Student: The target is a CdiI immunity protein domain-containing protein from Pseudomonas: MKTDQYANLSRLLGCYFHQDWTEEFSDSNHVFEEIVKCEPLSCLRDSVKEIEHLLSQPMTETDYSEIMTTTLGCYFEPSSEHTHYSDWLSKMAIYFTSQQ

The starting antibody Fv, numbered sequentially along each chain, is: VH: QVQLVQSGAEVKKPGASVKVSCKAFGYTFTSHYIHWVRQAPGQGLEWVGWILFKSGKTNYAQKFQGRVTMTRDTSISTAYMELSRLRSDDTAVYYCARLPSHRRDLDIWGQGTMVTVSS VL: DIQMTQSPSSVSASVGDRVTIACRASESFILQVNWYQQRPGKAPQLLIYAYDELASGVPSRFSGSGSGTDFTLTINSLQPEDFATYYCQQNLRRPWTFGGGTKLEIK

Computed backbone of the complex, before any changes:
Amino acid sequence: MKTDQYANLSRLLGCYFHQDWTEEFSDSNHVFEEIVKCEPLSCLRDSVKEIEHLLSQPMTETDYSEIMTTTLGCYFEPSSEHTHYSDWLSKMAIYFTSQQ
Amino acid sequence: QVQLVQSGAEVKKPGASVKVSCKAFGYTFTSHYIHWVRQAPGQGLEWVGWILFKSGKTNYAQKFQGRVTMTRDTSISTAYMELSRLRSDDTAVYYCARLPSHRRDLDIWGQGTMVTVSS
Amino acid sequence: DIQMTQSPSSVSASVGDRVTIACRASESFILQVNWYQQRPGKAPQLLIYAYDELASGVPSRFSGSGSGTDFTLTINSLQPEDFATYYCQQNLRRPWTFGGGTKLEIK
């Protein structure tokens, strides 16, 4: 059963960090910029809340990898940018918040 | 208004090749995918592959690898799909459809091109 | 490859009816499901993306939902122009795959 508590984040990650996302964007920062450009402020706000909830869970990076790839449909690989999912999600939330 | 207009119907013999064109009107082809989807008579939809218009990079369904070539000409906003070594089971309507970058939905479709392969 | 199993293959209904069409994915945790409408002799048109989001210009009588591997398209108060074939499609992983289609016919 999929969970609705991350539905907005899953839609964003699946649509923007899709299987071919590196054909369109050179790095994740460029993707974040496109999300801010194309999505309403309410979407950014709701995504921050979902990220904060996810980060509040007692999870390892292995747990993040499973959720991000299987549940949220995200093709971003943290090693490609020398980071971890938790740090990467924090960066996304900080950037979205700064645009509000 | 955005439109995709495809070339006309083709009748081919087994072993021949066909090249279908798909011309865009009403916007600039800079960062969009063109997908090709086919539909045999009375049957469902089957994905053939895509071309990213800006770079010319392609990805084909494994079933068509080695027989399909997708190209584009940016100067005339046109994408092409060529299918070689045609068989009777390649008889289908071939659609081009637009996928905007970062979007995962085929929002604008061409009218389709009937390709009939018969002896 | 991800398989999309669509049911029923056809349904007979009257104007004003509520119709539900089902699509089942071979893998769990798929939120990248689209629905297309194809009228006879016409190209498909996008109805629903991201399993429950209405495409621009689509009437509110159409809705999508999903849970686990199961996705549905619902048409409330069926109209004459809704008699068509409907396809689900996953766009999570190449090759992109479609359901077998559901033909909606007038009773």

Tutor: Every structure and binding outcome here is a computed prediction, with nothing measured.

Student: Heavy Tyr33 rests against target Glu24 and hydrogen-bonds to it. Should I expect heavy Y33R to boost binding?

Tutor: No, expect a steep decline. The variant has no reliable bound arrangement, so its contacts are unknown. A positive charge near glutamate apparently cannot replace what tyrosine provides.

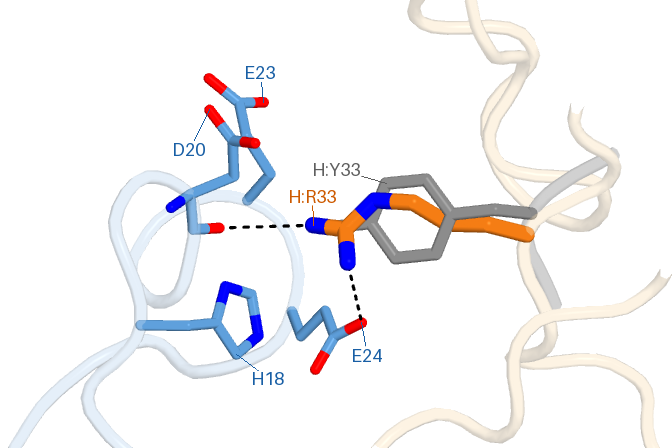
Heavy Y33R, with the old side chain gray, the new one orange, and target His18, Asp20, Glu23 and Glu24 blue. Each close-up shows one of several predicted models, with close polar atoms joined by dashes; the text counts only contacts that most of the models share.

Student: Light Phe29 lies against target Thr70 and Thr71. Does binding get worse or better with light F29N?

Tutor: Most likely neither. Asparagine touches both threonines too, which suggests that the aromatic ring is dispensable.

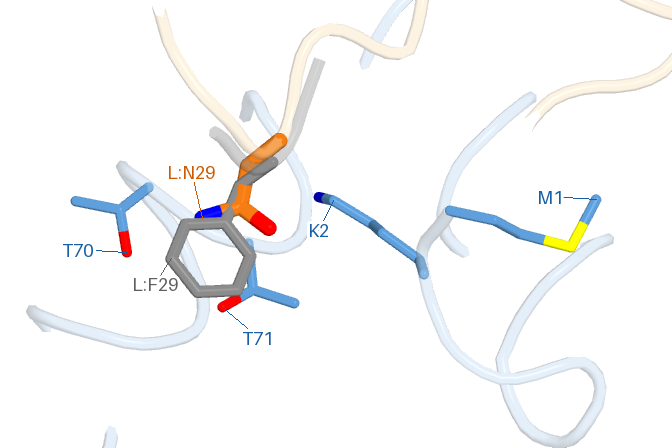
Light F29N beside target Thr70 and Thr71.

Student: Light Arg94 touches target Gln19, makes a backbone hydrogen bond to it, and forms a salt bridge with target Asp20. After light R94L, does the binder attach better?

Tutor: No, it is predicted to attach far less well, and it cannot be placed on the target with confidence. Leucine probably suits this polar site poorly, having neither a charge nor a side-chain hydrogen-bond donor.

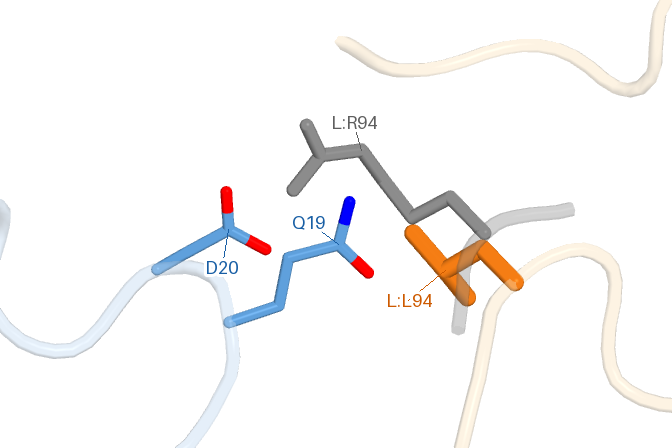
Light R94L beside target Gln19 and Asp20.

Student: Light Ile30 has no consistent contact with the target. Does light I30A reduce binding?

Tutor: No, it increases predicted binding. Alanine settles against target Leu72, while heavy Ser101 loses touch with target Glu24, and light Phe29 with target Thr71. The smaller side chain may let the loop sit more comfortably. This variant becomes the template, the design that further substitutions build on.

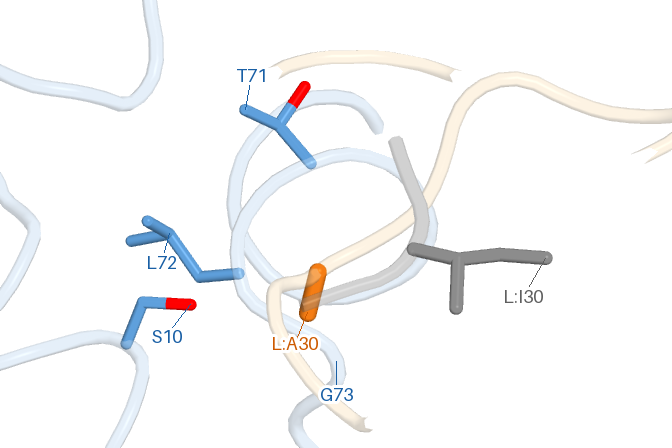
Light I30A near target Ser10, Thr71, Leu72 and Gly73.

Student: Light Tyr51 only grazes target Ala7. Does light Y51A weaken or strengthen the association?

Tutor: It does neither in the prediction. Alanine makes no lasting contact, while light Glu53 now leans on target Arg11. The ring seems to contribute little, and the template stays as it is.

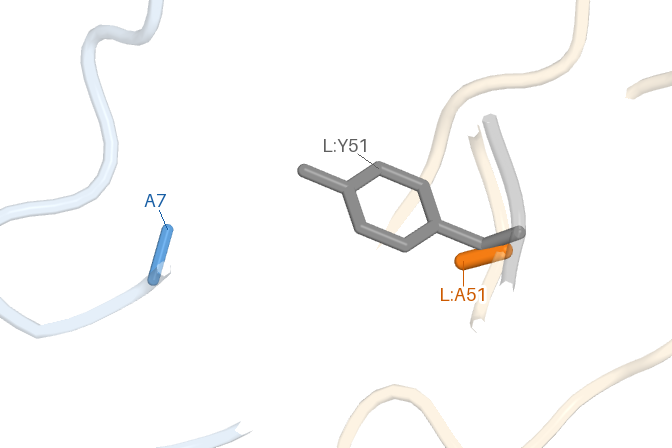
Light Y51A near target Ala7.

Student: Heavy Y33V removes the ring and hydroxyl facing target Glu24. Would this variant be expected to bind less well than the template?

Tutor: Yes, much weaker binding is predicted. No dependable complex emerges. Valine is probably too short to fill the space, and its side chain cannot hydrogen-bond.

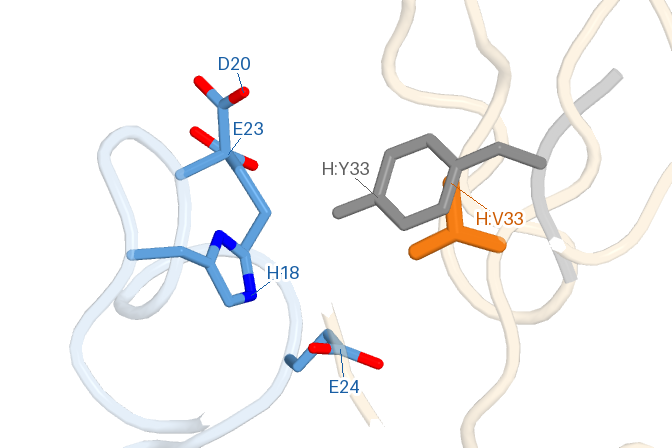
Heavy Y33V near target His18, Asp20, Glu23 and Glu24.

Student: Light Leu92 touches target Gly73 and makes a backbone hydrogen bond to target Tyr75. Should I expect light L92M to boost binding?

Tutor: No, expect no real change. Methionine keeps both interactions and adds packing against target Tyr75. A backbone bond needs no particular side chain, which may explain the tolerance. The template keeps leucine.

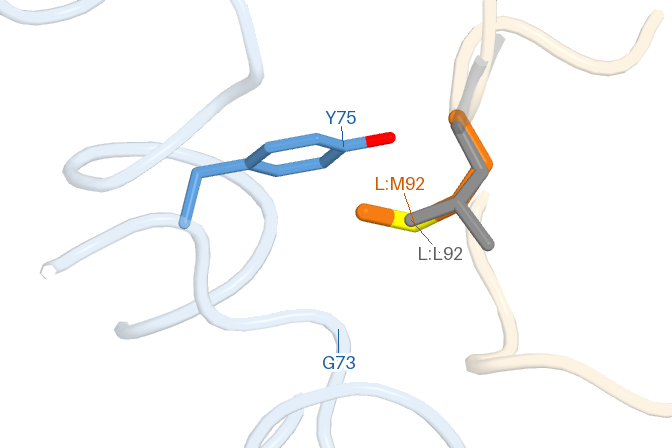
Light L92M beside target Gly73 and Tyr75.

Student: Does binding get worse or better with light R94N, which replaces the arginine holding target Gln19 and Asp20?

Tutor: Worse, most likely. Asparagine keeps the backbone bond and hydrogen-bonds to both residues, but the salt bridge goes. Heavy Trp50 also loses its hydrogen bond to target Asp20, though heavy His102 gains contact with target Cys38. A short, neutral amide seems only a partial substitute.

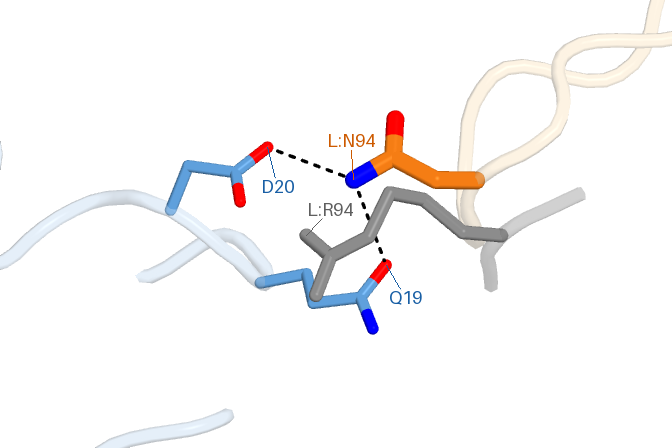
Light R94N beside target Gln19 and Asp20.

Student: Heavy Y33L puts leucine where tyrosine touches and bonds to target Glu24. Does the binder attach better afterwards?

Tutor: No, it is expected to attach far less well. Leucine still touches that glutamate, without the hydrogen bond. Its neighbours rearrange: heavy Trp50, Ser101 and His102 meet target Glu23, His18 and Phe25 respectively, while heavy Arg104 stops packing against target His18. Hydrophobic bulk alone appears insufficient.

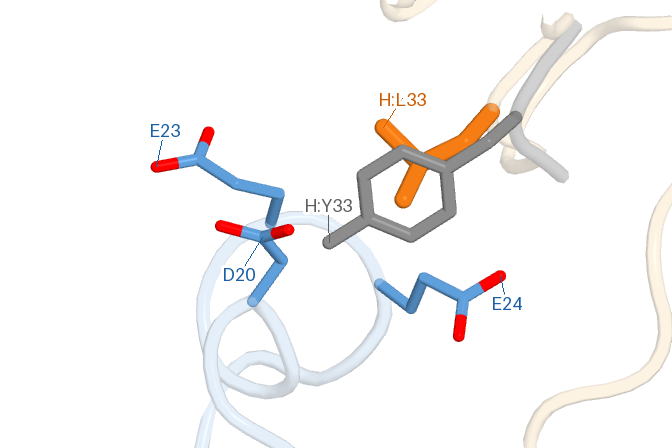
Heavy Y33L near target Asp20, Glu23 and Glu24, with the old binder overlaid on the new pose.

Student: Light Arg93 just brushes target Gln19 and Tyr75. Does light R93F reduce binding?

Tutor: Yes, it reduces predicted binding. Phenylalanine lies against target Tyr75, and heavy His102 reaches target Cys38, so the contacts do not explain the decline.

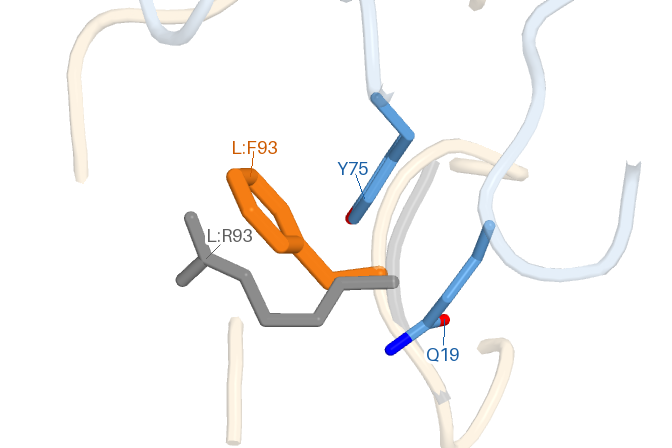
Light R93F beside target Gln19 and Tyr75.

Student: Heavy Y33N offers target Glu24 an amide in place of tyrosine's ring and hydroxyl. Does it weaken or strengthen the association?

Tutor: It greatly weakens the modelled association. Asparagine hydrogen-bonds to the glutamate but no longer packs against it. Heavy Trp50 loses its bond to target Asp20, while light Ala30 picks up target Thr71. A hydrogen bond alone appears insufficient too.

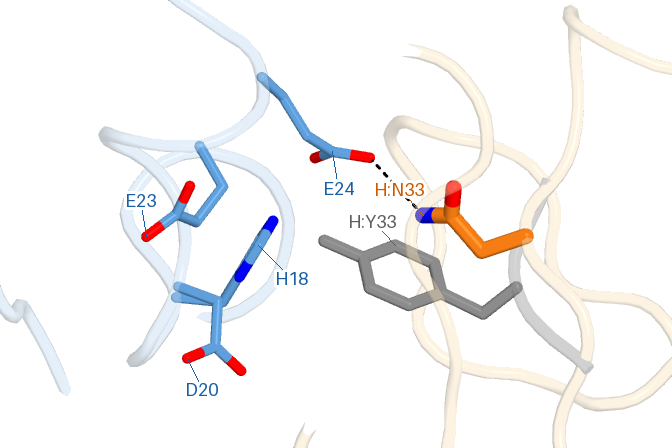
Heavy Y33N near target His18, Asp20, Glu23 and Glu24.

Student: Light R94K keeps a positive charge where arginine meets target Gln19 and Asp20. Is it predicted to bind less well than the template?

Tutor: Yes, weaker binding is expected. Yet lysine preserves the backbone bond, packing and salt bridge, and heavy Ser101 gains a backbone bond to target His18 and contact with target Glu24. These contacts leave the loss unexplained, though arginine's broad, flat guanidinium group may fit better.

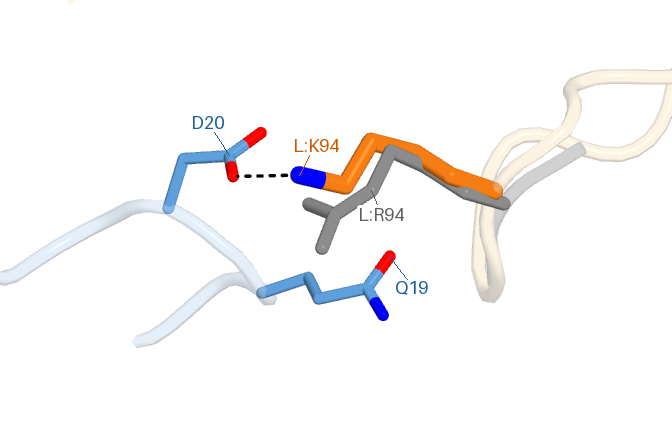
Light R94K beside target Gln19 and Asp20.

Student: Heavy Y33H swaps the tyrosine on target Glu24 for another polar ring. Should I expect a boost in binding?

Tutor: No, expect a decline, though a milder one than with the other replacements here. Histidine both touches the glutamate and hydrogen-bonds to it. The combination seems to matter, and tyrosine's longer reach may give it better geometry.

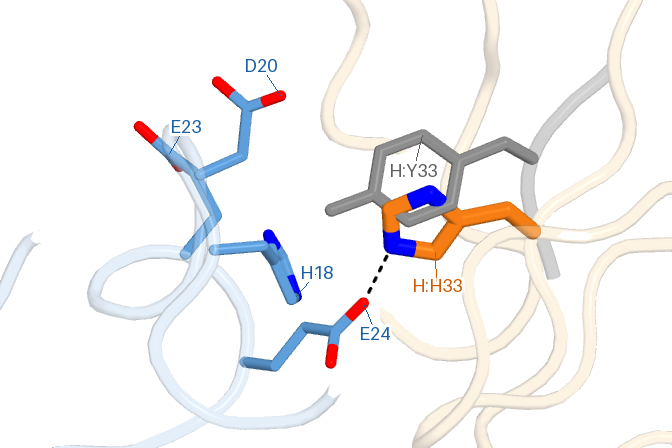
Heavy Y33H near target His18, Asp20, Glu23 and Glu24.

Student: In the template, light Glu53 makes only glancing contact with target Arg11. Does binding get worse or better with light E53R?

Tutor: Most likely neither. The new arginine sits near the like charge of target Arg11 but forms a salt bridge with target Glu39, while light Asp52 pairs with target Arg11. These effects may cancel. The template still carries only light I30A.

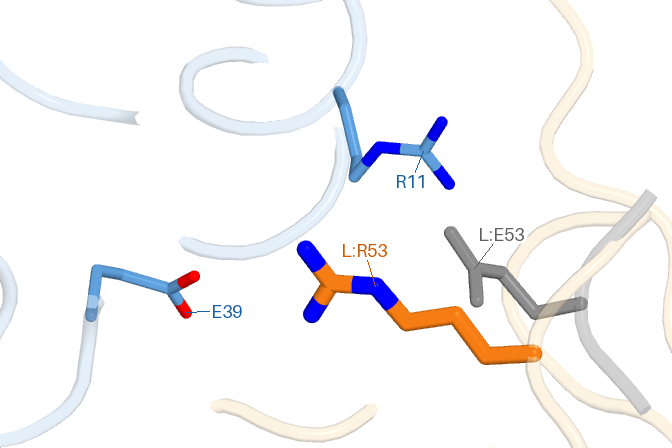
Light E53R near target Arg11 and Glu39.

Student: Heavy Pro100, in CDR-H3, makes no persistent target contact. After heavy P100V, does the binder attach better?

Tutor: Yes, it is predicted to attach better, and the substitution joins the template. Valine makes no persistent contact either, so the contacts give no explanation. Removing proline's backbone constraint might help the loop position its other residues.

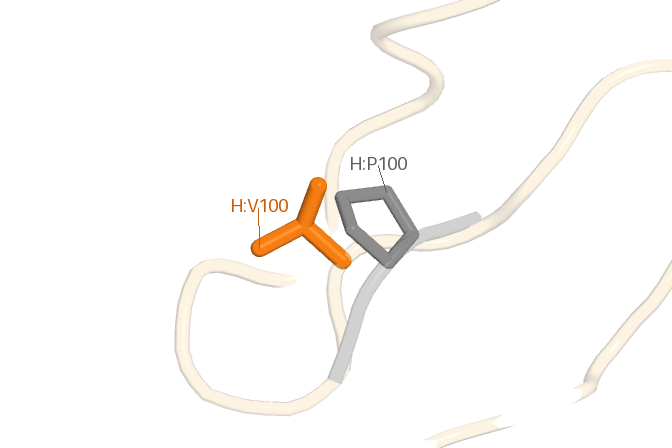
Heavy P100V, with no target residue close enough to show.

Student: Heavy Asp105, in the same loop, also lacks a stable target contact. Does heavy D105S reduce binding?

Tutor: No, it increases computed binding, so the template takes it too. Serine does not engage the target itself, but heavy Ser101 gains a hydrogen bond to target His18. The loop may settle differently, or shedding a negative charge may suit this acidic part of the target.

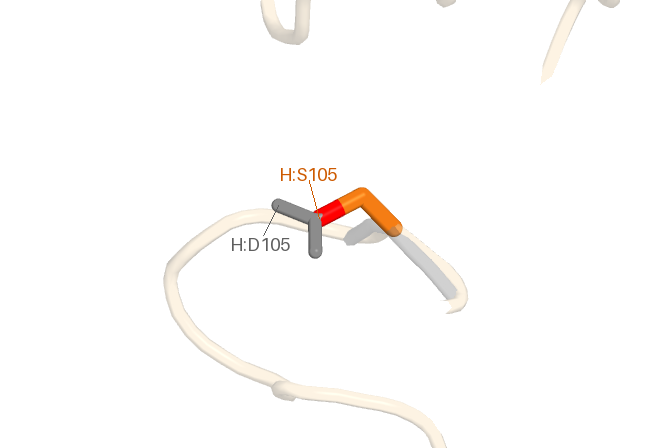
Heavy D105S, with no target residue close enough to show.

Student: Light Phe29 now only skims target Thr70. Does light F29V weaken or strengthen the association?

Tutor: It strengthens the predicted association and is kept. Valine has no firm contact of its own, but light Ser28 hydrogen-bonds to the backbone of target Thr70, and light Leu31 and Leu92 gain packing against target Ser10 and Tyr75 respectively. A compact hydrophobic residue may seat its neighbours better. Polar asparagine brings no such gain, although that comparison uses an earlier template.

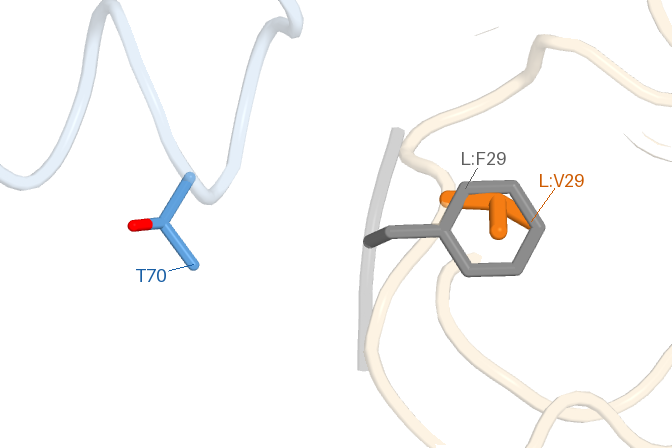
Light F29V near target Thr70.

Student: Which design is best overall?

Tutor: The one combining heavy P100V+D105S with light F29V+I30A. It is predicted to bind far better than the start, and its interface is modelled with confidence. Its sequence is: VH: QVQLVQSGAEVKKPGASVKVSCKAFGYTFTSHYIHWVRQAPGQGLEWVGWILFKSGKTNYAQKFQGRVTMTRDTSISTAYMELSRLRSDDTAVYYCARLVSHRRSLDIWGQGTMVTVSS VL: DIQMTQSPSSVSASVGDRVTIACRASESVALQVNWYQQRPGKAPQLLIYAYDELASGVPSRFSGSGSGTDFTLTINSLQPEDFATYYCQQNLRRPWTFGGGTKLEIK

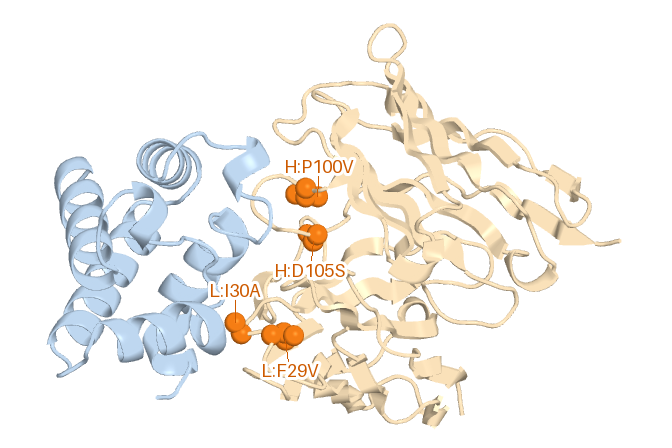
The whole final complex, with the target pale blue, the binder pale orange and the side chains that differ from the start as orange spheres.

Student: What does this target want from a binder?

Tutor: The predictions favor aromatic and positive side chains around the target stretch from His18 to Glu24. Heavy position 33 does best with tyrosine, which both packs against target Glu24 and hydrogen-bonds to it. Light position 94 does best with arginine, engaging target Gln19 and Asp20. In the final model, heavy Arg104 forms salt bridges with target Asp20 and Glu24, heavy Lys57 pairs with target Glu23, and heavy Trp50 and His102 add packing, though no variant tests these four.

Near target Thr70 to Leu72, the predictions favor compact nonpolar residues, valine at light 29 and alanine at light 30. They also favor valine at heavy 100 and serine at heavy 105, which probably act indirectly. Light 51, 53 and 92 tolerate the substitutions tried. The changes to avoid are phenylalanine at light 93 and replacement of heavy Tyr33 or light Arg94, even by similar residues that keep the same contacts.